The target is the plasmid stabilization system protein ParE from Acidobacteriota: MRIVWTESAADDLASIVEHISEDSVEAARSVARAIFAGVLNLRQMPHVGRKRSADNSRELVFAPWPYVVLYEVSGDRIYVKAIRHTSRDWSR

The starting antibody Fv, with heavy (HC) and light (LC) chains each numbered sequentially: VH: QVQLVQSGAEVKKPGSSVKVSCKASGYIFSDRNLHWVRQAPGQGLEWIGVIIPLFDEVAYNQKFKGRATITADKSTSTAYMELSSLRSEDTAVYYCARGSSRKYGRVSLMDVWGQGTLVTVSS VL: QIQLTQSPSSLSASVGDRVTITCSASSSVKSVYWYQQKPGKAPKAWIYKTSNLVSGVPSRFSGSGSGTDYTLTISSLQPEDFATYYCQQYYDYLWTFGGGTKVEIK

The predicted pose of the binder on its target:
């Protein structure tokens, strides 16, 4: 299984980093590393995320951080589609 | 106010290495990706690679396989690109460039560029 | 790997002409980005996400396209538009530039 970072998901990660870095660069680093590591783990466990009813996408949650990764498994690839905040949208 | 200031021009012999620096100011260094792009005389732009400074993750153009090394020193807000085993076709202006804000597509657009560093590889 | 082919590689046009530059991708892309470069200068961000002008870019510039085929258009060419224009795309932390289109004023 190969991970593909879509532009939207890469933009979302960058937005999250920028937002958190205003208060703590170290916290931003911790969140970014946790998200990257969790996404990489999908290569071993592609179906671990909760399946969404509206499409083929799945949700990967990141305790203790309030972020969800939306992804889709298609063939031998895992498309990382978006990263959402559980209570608000930081990408804007 | 945002600036990328690069090290000066270099003349190198074939087979040697060059290390170009890019000092960033006017923003939080870890907030943005930093790219390296080169341009041979009379030629187009060629993407070399990118660093994500927070955790030193780097992606490379496969063409520079094993020859390019991109690093950063967060304490000085400075990125480096080292190119080894230089050949005459490596003669080019080397640019660093910052990934843009979310307004402009944070990951894809390169919004601020350094002045360029001419590297001349002569036999 | 996605390759971008720009056409034409160079062109000459008169002040006031409508100029169109194309950028063709080897496979479908979400959007393209455009840069203007004048001789001896670093490139400048010009158009983002296919059709949006970077702040300060004159309104005579426009971008359009989808899938594999994208264009940059100058509705009324001005002397200061003499430059080389590059398209660029993103896929999975890889960035690719087109070969460039040099615009010369007659």
């Amino acid at each position: 299984m190969r991970i593909v970072w879509t532009e939207s998901a890469a933009d979302d990660l960058a937005s999250i980093v920028e937002h958190i870095s205003e208060d703590s660069v170290e916290a931003a680093r911790s969140v970014a590393r946790a998200i990257f590591a969790g996404v990489l783990n999908l290569r071993q466990m592609p179906h671990v995320g909760r399946k969404r009813s509206a499409d083929n996408s799945r949700e990967l949650v990141f305790a203790p951080w309030p972020y969800v990764v939306l992804y889709e498994v298609s063939g031998d690839r895992i498309y990382v589609k978006a990263i959402r905040h559980t209570s608000r949208d930081w990408s804007r | 106010q945002v600036q990328l200031v690069q090290s000066g021009a270099e003349v190198k012999k074939p087979g040697s290495s060059v290390k170009v620096s890019c000092k960033a100011s006017g923003y939080i260094f870890s907030d943005r990706n930093l790219h390296w792009v080169r341009q041979a005389p009379g030629q187009g732009l060629e993407w070399i690679g990118v660093i994500i400074p927070l955790f030193d993750e780097v992606a490379y153009n496969q063409k520079f396989k094993g020859r390019a090394t991109i690093t950063a020193d967060k304490s000085t807000s400075t990125a480096y690109m080292e190119l080894s085993s230089l050949r005459s076709e490596d003669t080019a202006v080397y640019y660093c460039a910052r990934g843009s804000s979310r307004k402009y597509g944070r990951v894809s657009l390169m919004d601020v560029w350094g002045q360029g560093t001419l590297v001349t590889v002569s036999s | 790997q996605i390759q971008l082919t720009q056409s034409p590689s160079s062109l000459s046009a008169s002040v006031g002409d409508r100029v169109t530059i194309t950028c063709s991708a080897s496979s479908s892309v979400k959007s393209v980005y455009w840069y203007q470069q004048k001789p001896g200068k670093a490139p400048k961000a010009w158009i983002y996400k296919t059709s949006n002008l970077v702040s300060g870019v004159p309104s005579r510039f426009s971008g359009s396209g989808s899938g594999t085929d994208y264009t940059l258009t100058i509705s009324s060419l001005q002397p200061e538009d003499f430059a080389t224009y590059y398209c660029q795309q993103y896929y999975d932390y890889l960035w690719t530039f087109g070969g460039g289109t040099k615009v010369e004023i007659k």

All structures and binding effects described here are predicted by computation, and none is measured in a laboratory.

Candidate 1 takes the starting design as its template and makes the changes LC Y33E and LC Y93S. LC Y33 lies against target E7 and hydrogen-bonds to it, while LC Y93 rests on target W5. Predicted binding is much weaker, and the template stays. The antibody cannot be placed reliably on the target, so its new contacts are unknown. A glutamate beside target E7 may be repelled, and serine may be too small to cover the tryptophan.

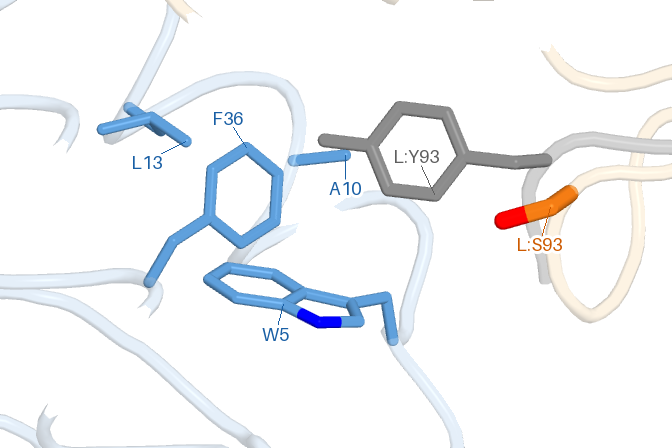
LC Y93S is overlaid on the template's pose near target W5 and A10, with the old side chain gray, the new one orange and target residues blue. Throughout, dashed lines are the polar contacts of just the one model drawn; the text counts only contacts that most of the models share.

Candidate 2 combines HC R32H, HC L54I and LC S31N. In the template, HC R32 grazes target E18, HC L54 sits against target V17 and R29, and LC S31 only brushes target E7. This candidate ranks better and becomes the template. HC H32 has no stable contact, but HC I54 keeps the leucine's partners, adds target A28 and makes a backbone hydrogen bond to target R29. LC N31 hydrogen-bonds to target E7. A closer fit against the helix and the added polar contact could both contribute, though no single change can be credited.

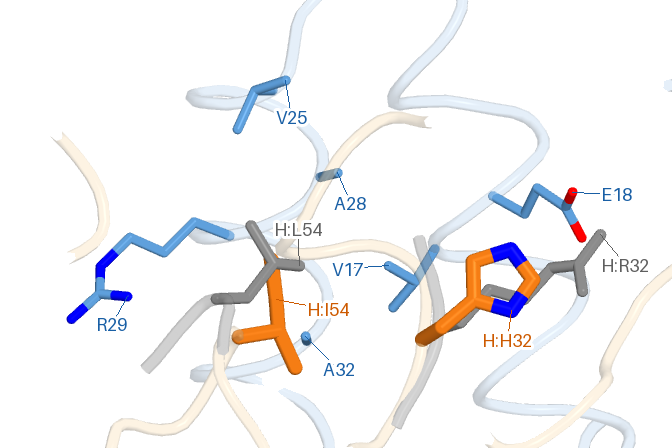
HC L54I and HC R32H are shown with target V17, E18, A28 and R29.

Candidate 3 carries LC Y33S and LC Y91V, replacing the tyrosine that bonds to target E7 and the one that covers target V4. The pair is predicted to impair binding severely and is dropped. No dependable bound structure emerges. Both replacements are much shorter than tyrosine and probably cannot reach the same partners.

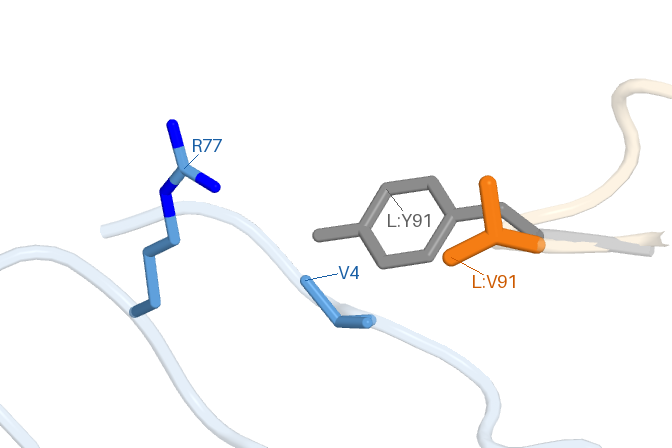
LC Y91V is superimposed on the template's pose beside target V4 and R77.

In candidate 4, the changes are HC R102L and LC D92W. HC R102 lies along target E18 and H19 and forms a salt bridge with target E22. LC D92 touches target V4 and hydrogen-bonds to the backbone of target W5. The candidate ranks far worse, leaving the template in place, and its position on the target is uncertain. Leucine cannot form the salt bridge, and tryptophan may be too bulky for the spot beside the target's strand.

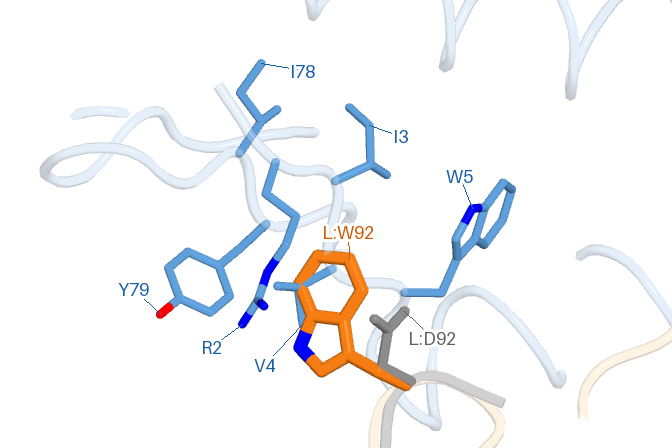
LC D92W is laid onto the template's pose near target R2, V4 and W5.

Candidate 5 brings together HC I54V, LC Y90N and LC D92S. HC I54 contacts target V17, A28 and R29. LC Y90 and LC D92 both hydrogen-bond to the backbone of target W5, and they lean on target E7 and V4, respectively. The combination is expected to hurt binding badly and is not kept. The prediction settles on no clear arrangement. Every side chain involved gets smaller, which might loosen the hold on helix and strand at once.

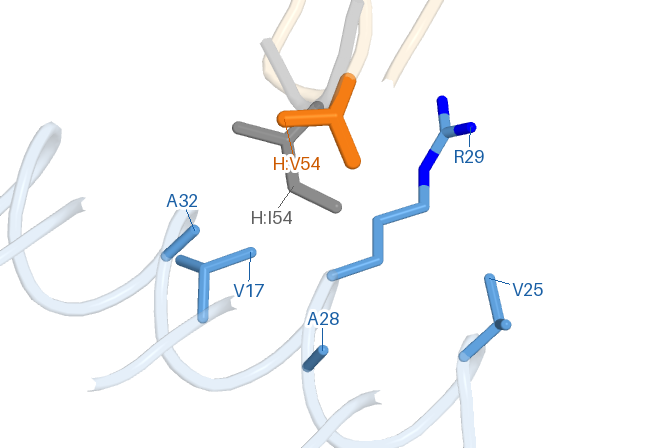
HC I54V appears among target V17, A28, R29 and A32.

Candidate 6 pairs LC N31Y with LC Y90S. LC N31 hydrogen-bonds to target E7, and LC Y90 lies against that glutamate while reaching the backbone of target W5. Predicted binding is far weaker, so the template is unchanged. Without a trustworthy complex, crowding by the new tyrosine and loss of the old one both remain possible causes.

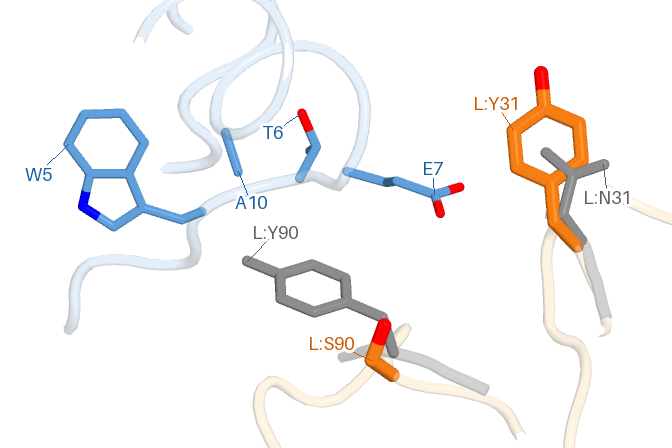
LC Y90S and LC N31Y are overlaid on the template's pose with target W5, T6, E7 and A10.

Candidate 7 makes only LC Y90D, at the same tyrosine that spans target E7 and the W5 backbone. The change is predicted to be highly damaging and is set aside. Again there is no reliable placement, but here the loss traces to one position. Aspartate, like the asparagine and serine tried earlier, lacks the ring and reach of tyrosine, and its charge may also repel target E7.

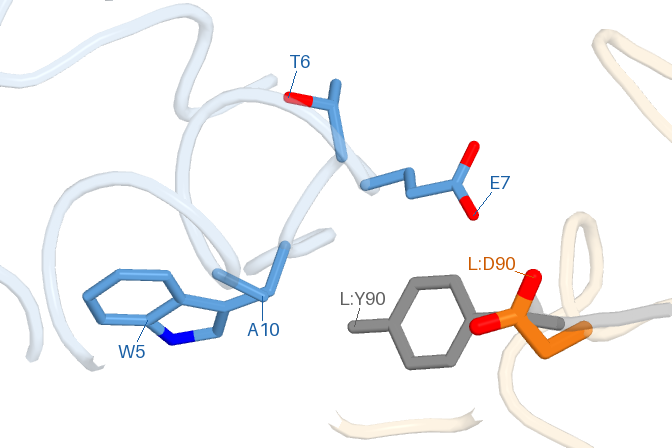
LC Y90D is placed on the template's pose next to target W5 and E7.

Candidate 8 introduces HC I54S, HC R102E and HC R106N. HC I54 fits against target V17, A28 and R29, HC R102 meets target E18, H19 and E22, and HC R106 rests on target D11. This set ranks far worse and is discarded, with no convincing binding geometry. Serine gives up nonpolar surface, and a glutamate at HC 102 would face acidic residues. Either could matter, and the role of HC R106N cannot be separated from theirs.

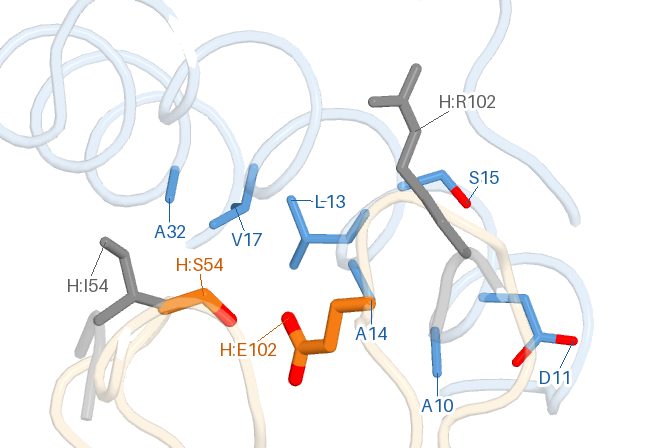
HC I54S and HC R102E are superimposed on the template's pose, with target A14, S15, V17 and A32 among the residues drawn.

Candidate 9 has the single change HC V107L. The valine sits against target A10 and D11 and makes a backbone hydrogen bond to D11. Leucine is predicted to impair binding greatly, so valine stays. No reliable contacts are available to explain this. One possibility is that the loop runs so close to the helix that even one extra carbon pushes it away.

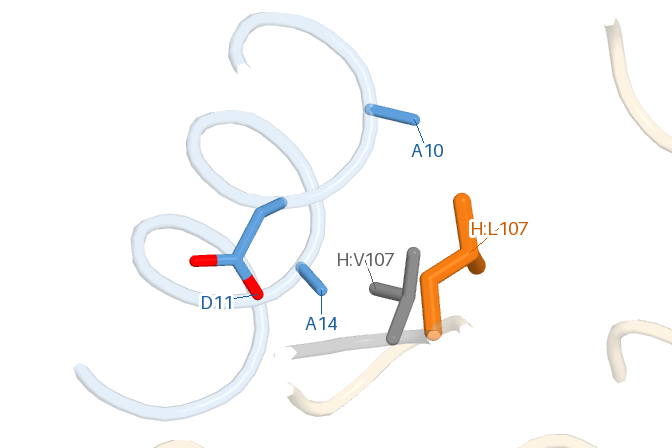
HC V107L is shown with target A10, D11 and A14.

Candidate 10 makes HC D31V. The aspartate hydrogen-bonds to target S21 but also presses against target E18, putting like charges close together. The change is predicted to be tolerated, with about the same rank, and the template remains. HC V31 touches target V17. Elsewhere, HC D56 gains a salt bridge with target R33, and LC N31 loses its bond to target E7. The more favorable charge interactions may roughly offset the lost hydrogen bonds.

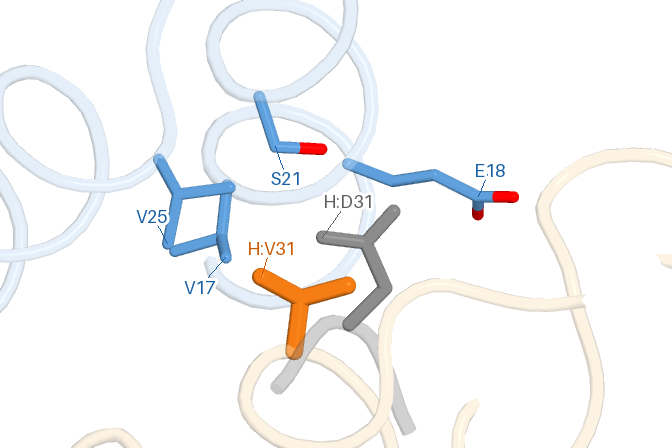
HC D31V is drawn beside target V17, E18 and S21.

Candidate 11 carries HC F55I, at a phenylalanine that contacts target L13, A32 and F36. Predicted binding is much stronger, and this becomes the template. HC I55 keeps target A32 and F36 and touches R33 in place of L13, while HC E57 now also meets target F36. A compact aliphatic side chain may suit this helical surface better than a ring, allowing the neighboring loop to settle closer.

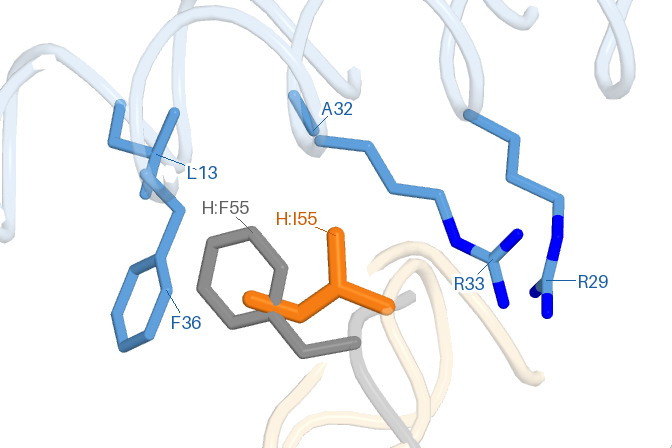
HC F55I appears with target L13, A32, R33 and F36.

Candidate 12 applies HC D31V to the new template, where the aspartate still lies against target E18 and bonds to target S21. It ranks far worse and is not adopted. The valine again touches target V17, but the antibody shifts. HC I54 gains target L13 while losing A28 and R29, including the backbone hydrogen bond, and HC I55 reaches target W5. The likely cost is this disturbance of the neighboring loop, showing that a tolerated change need not transfer between templates.

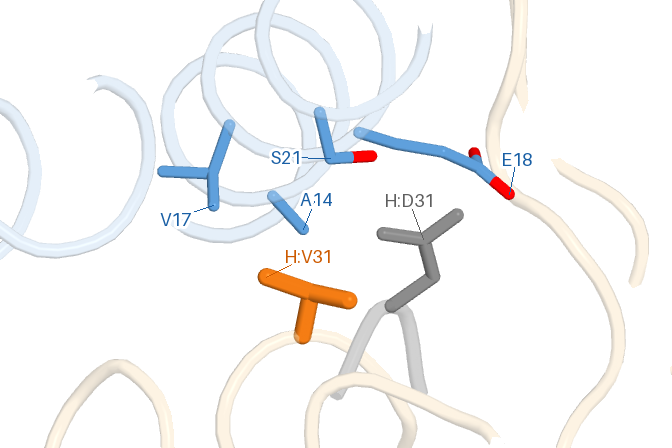
HC D31V is shown near target A14, V17, E18 and S21.

Candidate 13 makes HC I54Q. The isoleucine nestles among target V17, A28, R29 and A32, with a backbone hydrogen bond to R29. Glutamine is expected to hurt binding considerably, and the template keeps isoleucine. Of those partners, HC Q54 retains only V17, and HC D31 loses contact with target E18. A flexible polar amide is probably a poor match for this largely nonpolar patch.

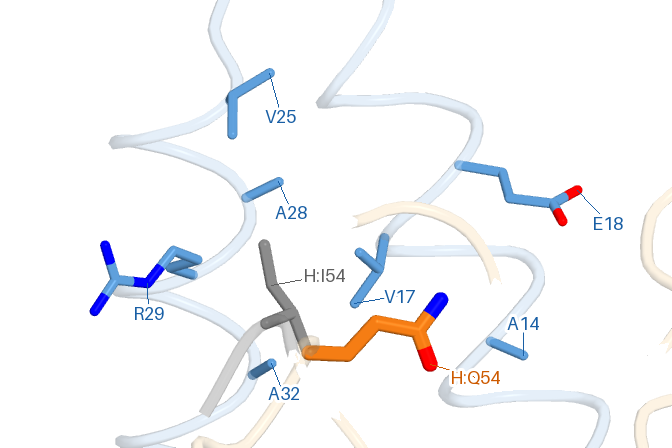
HC I54Q is drawn with target V17, A28, R29 and A32.

Candidate 14 combines HC D31V, LC K30N and LC Y91D. HC D31 contacts target E18 and S21, LC K30 has no lasting target contact, and LC Y91 covers target V4. Together they are predicted to be very damaging, and the template stands. HC V31 touches target V17, while neither new LC residue engages the target. HC R106 gains contact with target A14 and a salt bridge to target E18, which HC R102 no longer rests on. Hydrogen bonds from LC N31 to target E7 and from LC Y90 to the target W5 backbone disappear. A looser LC grip may contribute, but HC D31V alone already ranks far worse on this template.

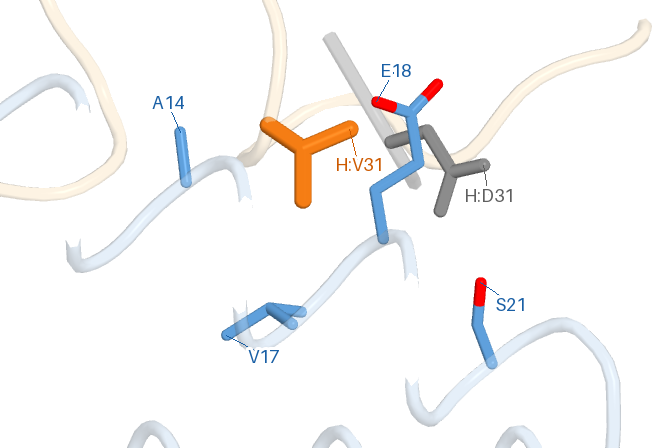
HC D31V appears alongside target A14, V17, E18 and S21.

Candidate 15 joins HC D31V with HC R106S. The aspartate contacts target E18 and S21, and the arginine forms a salt bridge with target D11. The pair is predicted to improve binding and becomes the template. HC V31 now rests on target E18 without charge repulsion, and HC S106 only skims target E7 and D11. HC V107 adds contact with target A14, and LC K49 takes over the salt bridge to target D11. Since this candidate differs from candidate 12 only by HC R106S, serine is predicted to be advantageous when HC V31 is present, perhaps by giving its loop room to approach the helix. Its effect alongside HC D31 is untested.

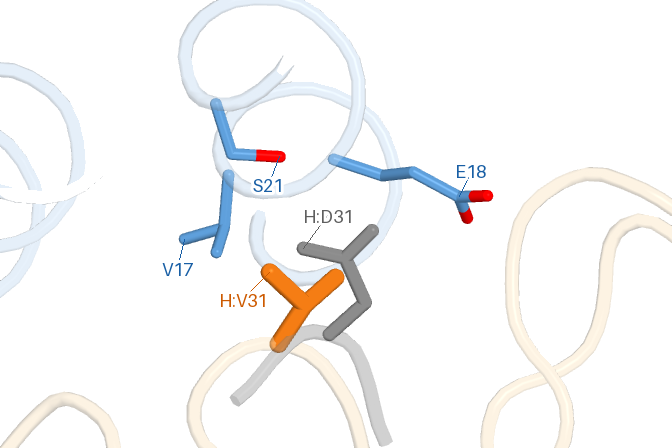
HC D31V is pictured with target V17, E18 and S21.

Candidate 16 makes HC I55L, where isoleucine contacts target A32, R33 and F36. Predicted binding is about the same, and isoleucine is retained. Leucine touches the same residues, suggesting that this site accepts either branching pattern in an aliphatic side chain of this size.

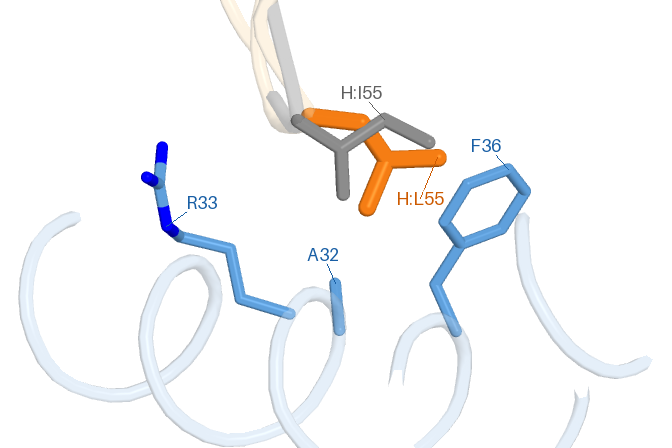
HC I55L is shown against target A32, R33 and F36.

Candidate 17 carries HC I28L, at an isoleucine resting on target V25. It ranks far worse, and the template holds. Leucine only grazes V25. HC V107 also loses target A14 and LC Y93 loses target A10, although HC R102 gains a salt bridge with target E18 and HC S106 a hydrogen bond to target E7. The shape of isoleucine may help seat the wider interface, and the added polar contacts apparently do not compensate for poorer packing.

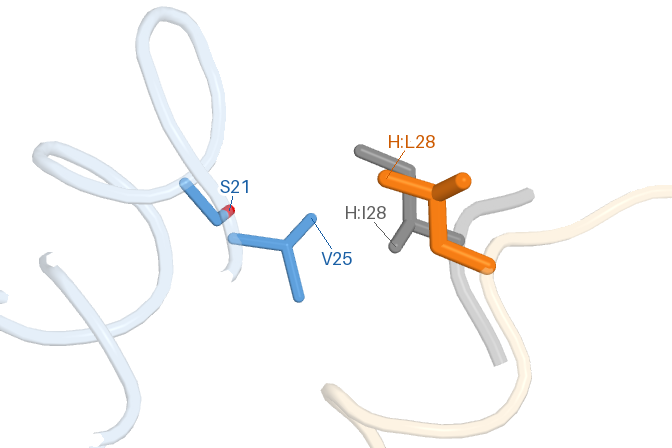
HC I28L is drawn near target S21 and V25.

The best design overall is candidate 15, which ranks far better than the start. It carries HC D31V, R32H, L54I, F55I and R106S, together with LC S31N.

Its sequence is: VH: QVQLVQSGAEVKKPGSSVKVSCKASGYIFSVHNLHWVRQAPGQGLEWIGVIIPIIDEVAYNQKFKGRATITADKSTSTAYMELSSLRSEDTAVYYCARGSSRKYGSVSLMDVWGQGTLVTVSS VL: QIQLTQSPSSLSASVGDRVTITCSASSSVKNVYWYQQKPGKAPKAWIYKTSNLVSGVPSRFSGSGSGTDYTLTISSLQPEDFATYYCQQYYDYLWTFGGGTKVEIK

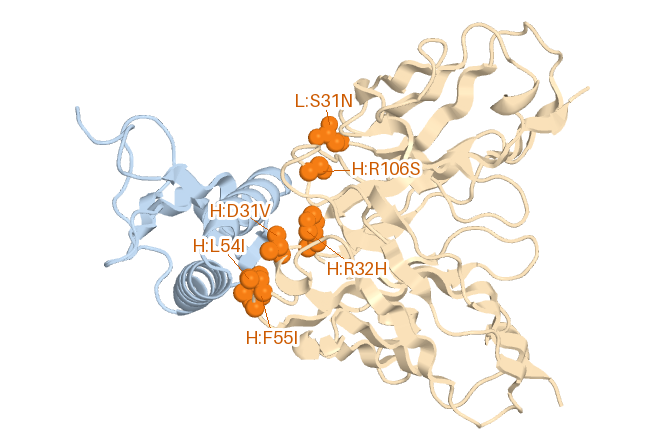
The whole final complex is shown with the target pale blue, the binder pale orange and the side chains that differ from the start as orange spheres.

Against this target, the predictions favor closely fitted aliphatic side chains on the helices. These are isoleucine at HC 28 for target V25, isoleucine at HC 54 for target V17, A28, R29 and A32, isoleucine or leucine at HC 55 for target A32, R33 and F36, and valine at HC 107 for target A10, D11 and A14. Around the target's first strand and E7, they favor keeping tyrosine at LC 33, 90, 91 and 93 and aspartate at LC 92, which supply broad surfaces and hydrogen bonds. Of these LC positions, only 90 is tested alone.

Complementary charges complete the modelled interface, pairing HC R102 with target E22, HC D56 with target R33, LC K49 with target D11 and LC D92 with target R2. Valine at HC 31 is favored only in company with serine at HC 106. The predictions argue against shrinking the LC tyrosines, adding acidic residues near target E7 or E22, and making HC 54 polar. They also caution against treating leucine as a safe substitute, since it is tolerated at HC 55 but expected to hurt binding greatly at HC 28 and HC 107.